Redesigning a minibinder against a TfoX/Sxy family protein

The starting design is a 79-residue minibinder that rests its second and third helices against a mostly helical surface of a TfoX/Sxy family protein from Pseudomonadota. All structures here are computational predictions, and all outcomes are calculated from their interfaces rather than measured.

Target: MTDPESISDLKSLGPKSQEMLARAGIRSVEQLRKLGSVSAYVLARRANPKASLNLLWALESALSGEPWQEVARTHRSSLLLALEERERDGAPPEFGVADDGNVRVQAAR

Starting binder: SNAGGIPSEKEYQRLFKEQFKKLKKVLRKASKKVTKKEAKSYENEFIKMFNFMKKKKFPIKRARRVLRRYIDQIKEELQ

Backbone model:
Amino acid sequence: MTDPESISDLKSLGPKSQEMLARAGIRSVEQLRKLGSVSAYVLARRANPKASLNLLWALESALSGEPWQEVARTHRSSLLLALEERERDGAPPEFGVADDGNVRVQAAR
Amino acid sequence: SNAGGIPSEKEYQRLFKEQFKKLKKVLRKASKKVTKKEAKSYENEFIKMFNFMKKKKFPIKRARRVLRRYIDQIKEELQ
């Protein structure tokens, strides 16, 4: 059994969630792990202004392996506080922040 | 308003009263779906979040947004 590589393989992310992530340029589990649930949600929210907090629960669920209902019940306050701190601090890292292709944007031109 | 300053104790007290009243209304309306212990747990979680934001000197607008999101999520869960 191999671990999921693409966000399309994550069971906690329904079609709408996957579309919102793709629109934000988040396509791989590696990207999601590097960003974390809160930063990924902020990026997704920028590309999809109507994204609800259910996406945040789903992103954390995908990373932790806990069901999204359990995430919403047990991590709600900490995630809401982290989200507010992230929104106060400004932009998360660019999702092209992968250490390879985007860092070498000049070469790809 | 909060023109870059740290909110006063009175501003935080007013925020707490405002938002805690809303939470208690949500919990009261959901009294058939939530036990007394569960209601207390939601209240304690709210208080902990409020105290954290006050300690970290969140601007009132930002603190209100966090508490409003919390209350809305609890309301949705208890529907």

Residues below belong to the binder unless marked as the target's. On helix 3, Arg62, Arg65 and Arg69 form salt bridges with an acidic patch containing target Glu84 and Glu87. Further along, Tyr70 lies against target Arg76 and Leu80, Gln73 meets target Leu53 and Trp57, and Glu77 pairs with target Arg76. On helix 2, Glu45 and Met49 touch target Ser77, while Phe52 and Met53 cover target Leu81.

Trial 1 puts histidine in place of Val66, valine in place of Arg69 and aspartate in place of Glu77. The calculation strongly disfavors this and yields no reliable pose. Losing Arg69's bridge to target Glu87 or crowding target Glu84 with histidine could be responsible, but neither change is isolated.

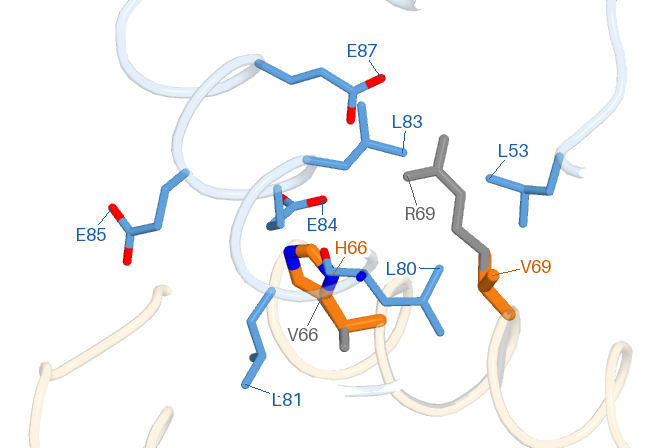
Val69 and His66 overlaid on the earlier pose near target Leu53, Leu80, Glu84 and Glu87, with old side chains gray, new ones orange and target residues blue. Each close-up shows one of several predicted models, with close polar atoms joined by dashes; only those that persist from model to model count as bonds in the text.

Trial 2, with aspartate in place of Met49 and tryptophan in place of Arg62, is predicted to be highly deleterious. The binder cannot be placed with confidence. Plausibly, tryptophan cannot make up for arginine's charge pairing with target Glu84, and aspartate packs poorly beside target Ser77.

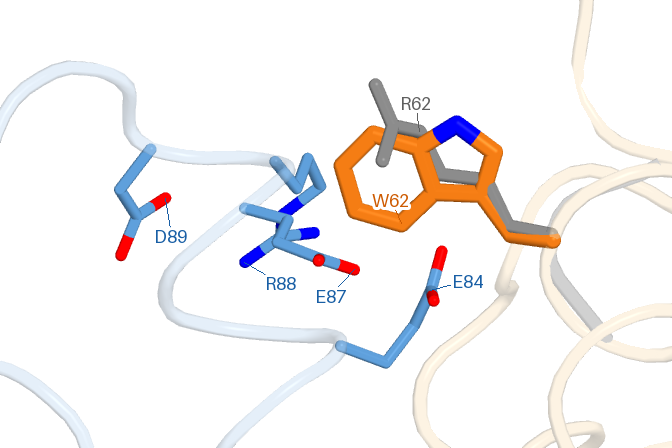
Trp62 overlaid on the earlier pose near target Glu84, Glu87 and Arg88.

Trial 3 has alanine in place of Arg65, tryptophan in place of Tyr70 and glutamine in place of Glu77, and is strongly disfavored. Its pose is uncertain, but it removes charges that paired with target Glu84, Glu87 and Arg76, and the larger ring may fit badly against target Leu80.

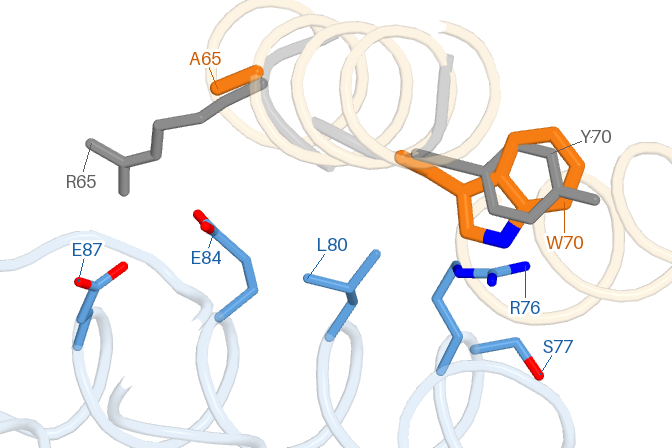
Trp70 and Ala65 overlaid on the earlier pose near target Arg76, Leu80, Glu84 and Glu87.

Trial 4 brings histidine in place of Phe58, glutamine in place of Arg62 and glutamate in place of Ile74. The set is predicted to be deleterious. His58 and Gln62 hydrogen-bond to target Glu85 and Arg88 respectively, and Glu74 pairs with target Arg76. These gains may not repay the lost bridge to target Glu84 and the lost hydrophobic packing.

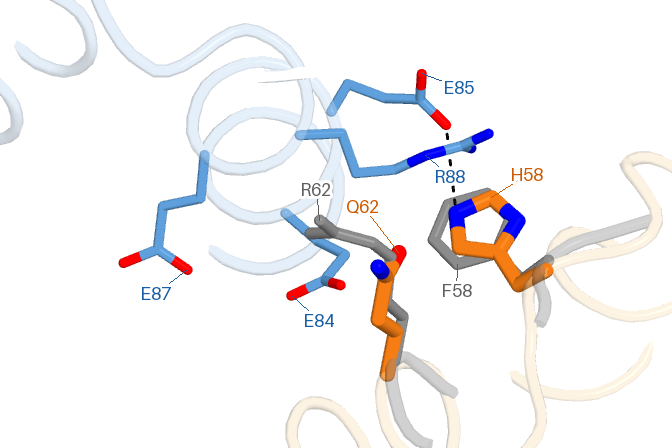
Gln62 and His58 with target Glu84, Glu85 and Arg88.

Trial 5, isoleucine in place of Phe52 and tyrosine in place of Glu77, is disfavored by the calculation. Ile52 still touches target Leu81, whereas Tyr77 finds no lasting partner, making the missing salt bridge to target Arg76 the likelier cause.

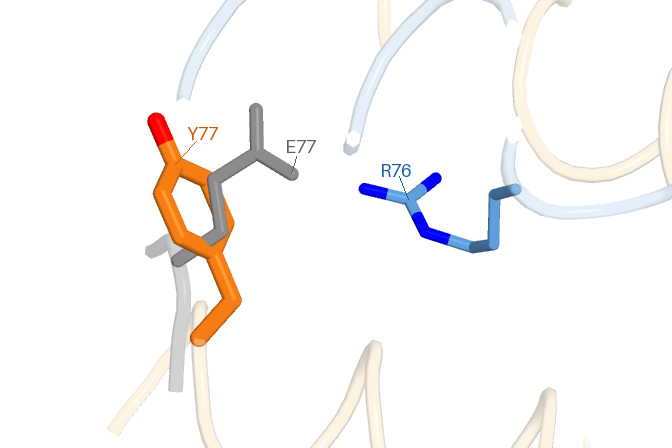
Tyr77 with target Arg76.

Trial 6 puts isoleucine in place of Phe58, asparagine in place of Gln73 and valine in place of Ile74. The predicted effect is neutral. Asn73 shifts its hydrogen bond from target Trp57 to target Arg76, while Ile58 and Val74 largely lose contact. Either those contacts matter little, or gains and losses cancel.

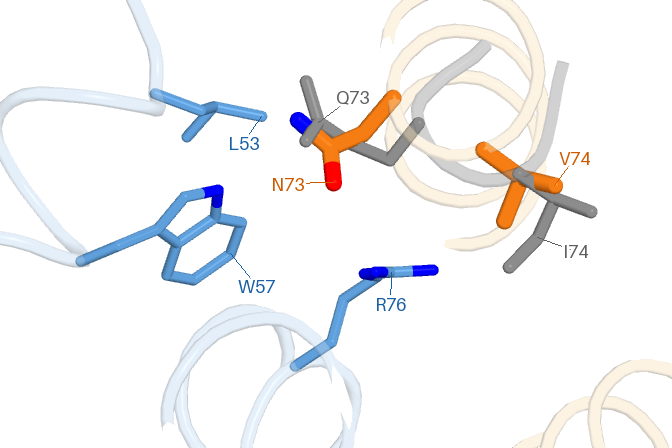
Asn73 and Val74 with target Leu53, Trp57 and Arg76.

Trial 7, still built on the starting design, has leucine in place of Met49 and tyrosine in place of Phe52. The calculation favors the pair. Leu49 trades contact with target Ser77 for target Leu81, where Tyr52 also stays. Leucine against leucine may improve hydrophobic packing, though either change could contribute. Both are carried forward.

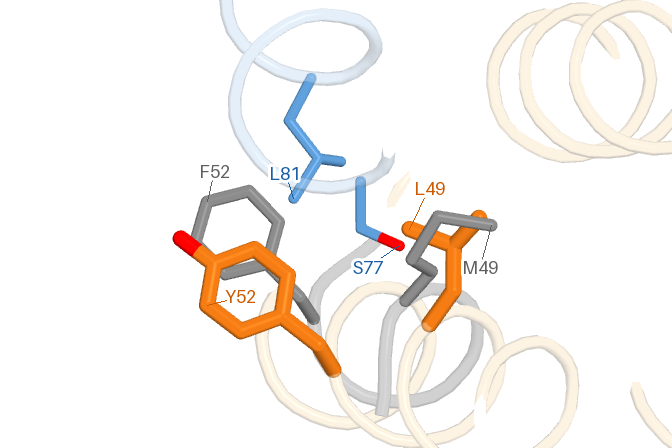
Leu49 and Tyr52 with target Ser77 and Leu81.

Trial 8 brings leucine in place of Tyr52, serine in place of Glu76 and aspartate in place of Glu77. Against the best design so far, it is strongly disfavored, and no dependable pose emerges. The replaced residues reached target Leu81, Asn54 and Arg76 respectively, and smaller side chains may fall short.

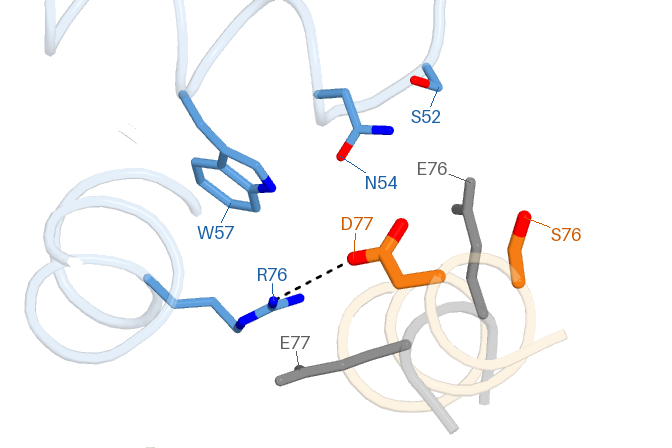
Asp77 and Ser76 with target Asn54, Trp57 and Arg76.

Trial 9, with lysine in place of both Arg62 and Arg65, is predicted to be deleterious. Lys65 adds a bridge to target Glu87, but Lys62 loses those to target Glu84 and Glu85. Charge alone seems insufficient, perhaps because arginine's broad guanidinium group engages neighboring carboxylates more readily.

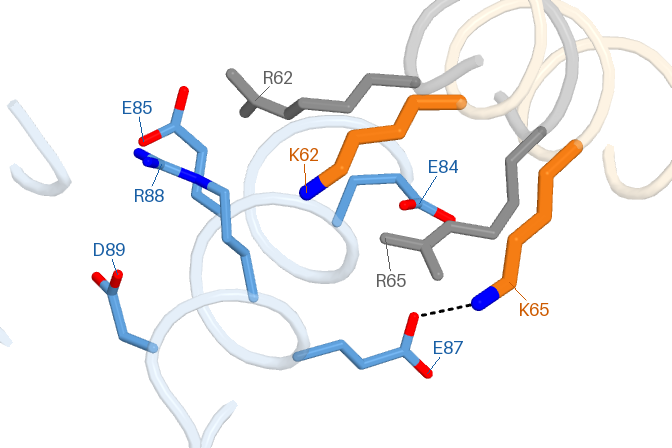
Lys62 and Lys65 with target Glu84, Glu85, Glu87 and Arg88.

Trial 10 has aspartate in place of Glu45 and tyrosine in place of Lys61, and comes out neutral in the calculation. Asp45 gives up a bridge to target Arg76 and a hydrogen bond to target Ser77, suggesting these are dispensable. Position 61 has no consistent contact either way. Neither change is kept.

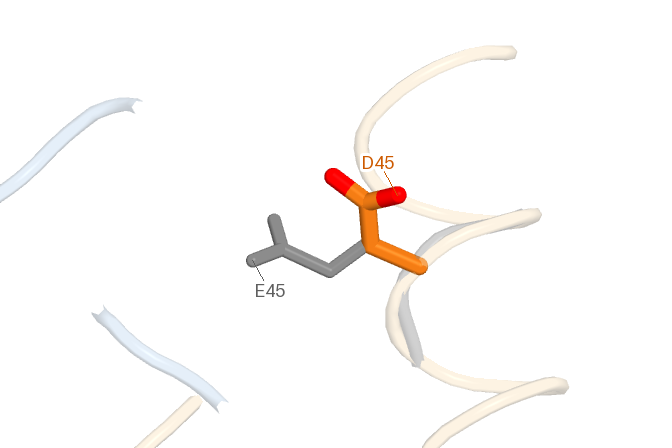
Asp45, with the old binder overlaid on the new pose and no target residue near enough to draw.

Trial 11 puts aspartate in place of Glu11, tyrosine in place of Lys61 and serine in place of Gln73. This is predicted to be beneficial. Where Gln73 leaned on target Trp57, the smaller serine sits against target Leu53 and hydrogen-bonds to target Arg76. Positions 11 and 61 make no persistent contact, so serine is the likeliest contributor, though it is not isolated. All three changes join the best design so far.

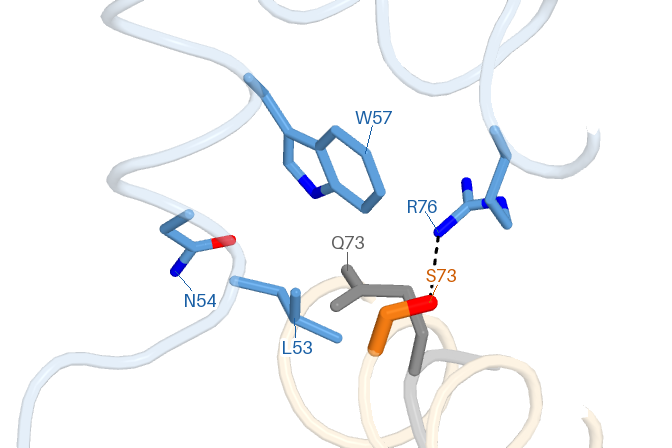
Ser73 with target Leu53, Trp57 and Arg76.

Trial 12, phenylalanine in place of Arg69 and glutamine in place of Ile74, is heavily disfavored. Phe69 escapes the like charge of target Arg45 but loses contact with target Leu53 and the bridge to target Glu87. Gln74 only grazes target Arg76. The losses apparently outweigh any relief from repulsion.

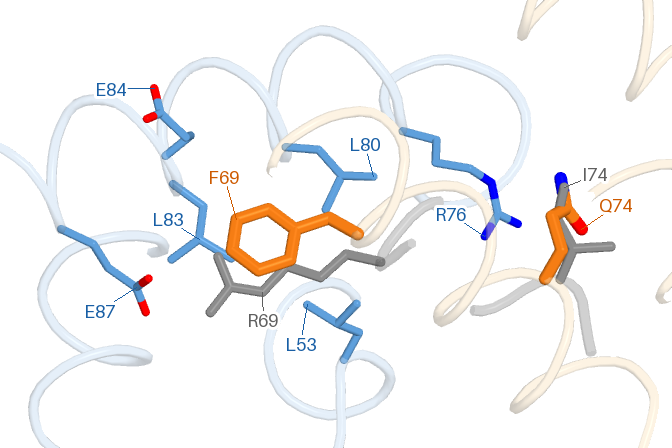
Phe69 and Gln74 with target Leu53, Arg76, Leu80 and Glu87.

Trial 13 restores methionine in place of Leu49 and glutamine in place of Ser73. The calculation strongly disfavors this. Met49 loses touch with target Leu81, and Gln73 returns to target Trp57 without the hydrogen bond to target Arg76. At least one of Leu49 and Ser73 therefore appears important.

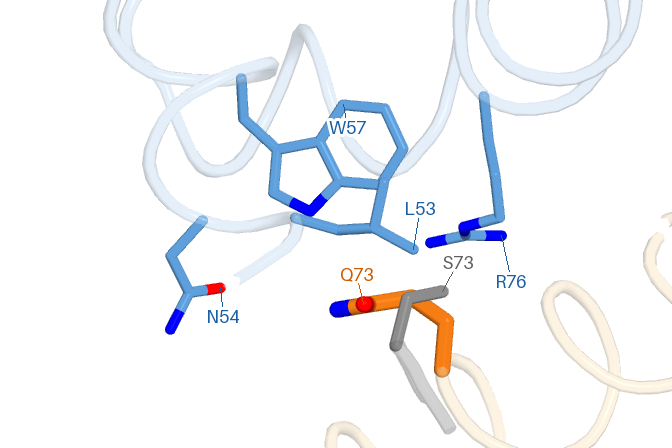
Gln73 with target Leu53, Trp57 and Arg76.

Trial 14 has lysine in place of Arg62 and methionine in place of Ser73, and is predicted to be highly deleterious. Met73 spreads across target Leu53, Trp57, Arg76 and Leu80 but lacks serine's hydrogen bond, while Lys62 again loses both salt bridges. Extra packing seems unable to replace these polar contacts.

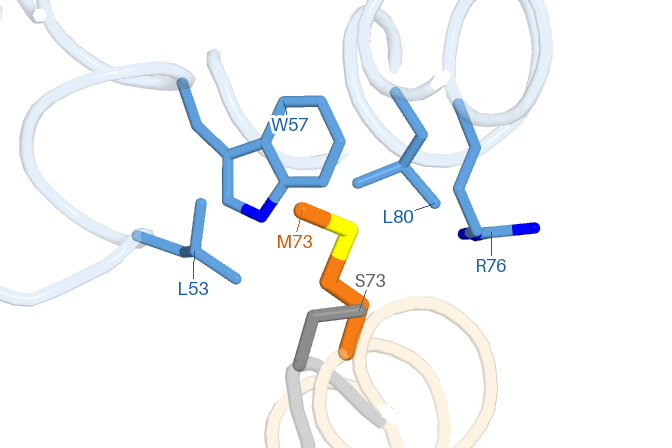
Met73 with target Leu53, Trp57, Arg76 and Leu80.

Trial 15 brings methionine in place of Arg62 and serine in place of Arg69, a pair the calculation strongly disfavors. The bridges from these positions to target Glu84, Glu85 and Glu87 vanish, and Ser69 reaches only target Leu80. Lost charge and lost reach probably both count.

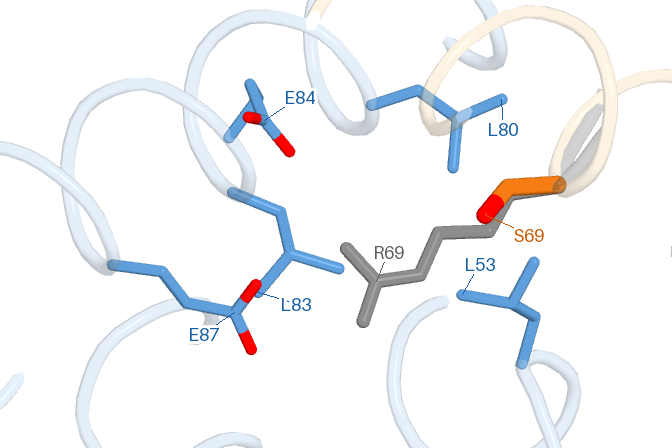
Ser69 with target Leu53, Leu80, Leu83 and Glu87.

Trial 16, serine in place of Glu45 and glutamine in place of Leu49, is predicted to be deleterious. Ser45 only brushes target Ser77, and Gln49 no longer contacts target Leu81. Since shortening residue 45 is tolerated in trial 10, the lost leucine contact is the more probable cause.

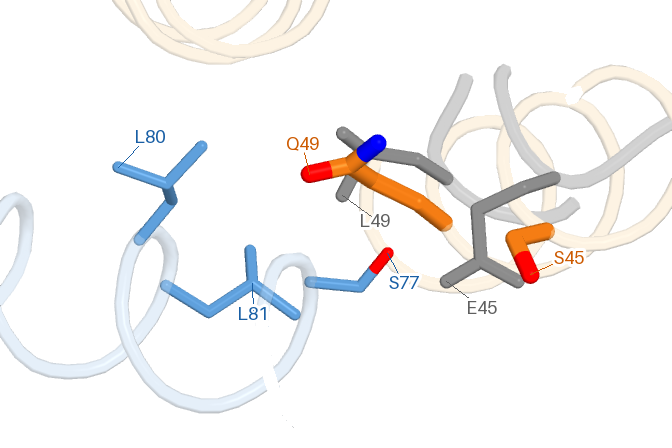
Gln49 and Ser45 with target Ser77, Leu80 and Leu81.

The best design overall comes from trial 11 and carries Asp11, Leu49, Tyr52, Tyr61 and Ser73. The calculation strongly favors it over the start and predicts its interface with confidence.

Final binder: SNAGGIPSEKDYQRLFKEQFKKLKKVLRKASKKVTKKEAKSYENEFIKLFNYMKKKKFPIYRARRVLRRYIDSIKEELQ

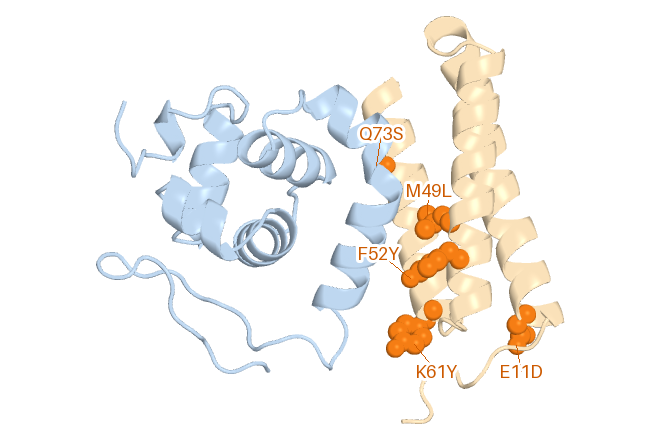
The final complex, with the target pale blue, the binder pale orange and side chains that differ from the start as orange spheres.

Against this target, the predictions favor arginines facing the acidic patch: Arg62 for target Glu84 and Glu85, supported by Arg65, and Arg69 for target Glu87, with its long chain lying across target Leu53, Leu80 and Leu83. They favor hydrophobic and aromatic cover for target Leu81, supplied by Leu49, Tyr52, Met53 and Phe58. Around target Arg76, they favor a small hydrogen-bonding residue at 73 and glutamate at 77, alongside packing from Tyr70 and Ile74. Positions 45, 58 and 61 appear more forgiving.

The predictions argue against replacing Arg62, even with lysine, and against removing the charge at 69, shortening or neutralizing Glu77, or placing a polar residue at 49 or a long one at 73. Because every trial combines changes, each of these single-position preferences remains an inference.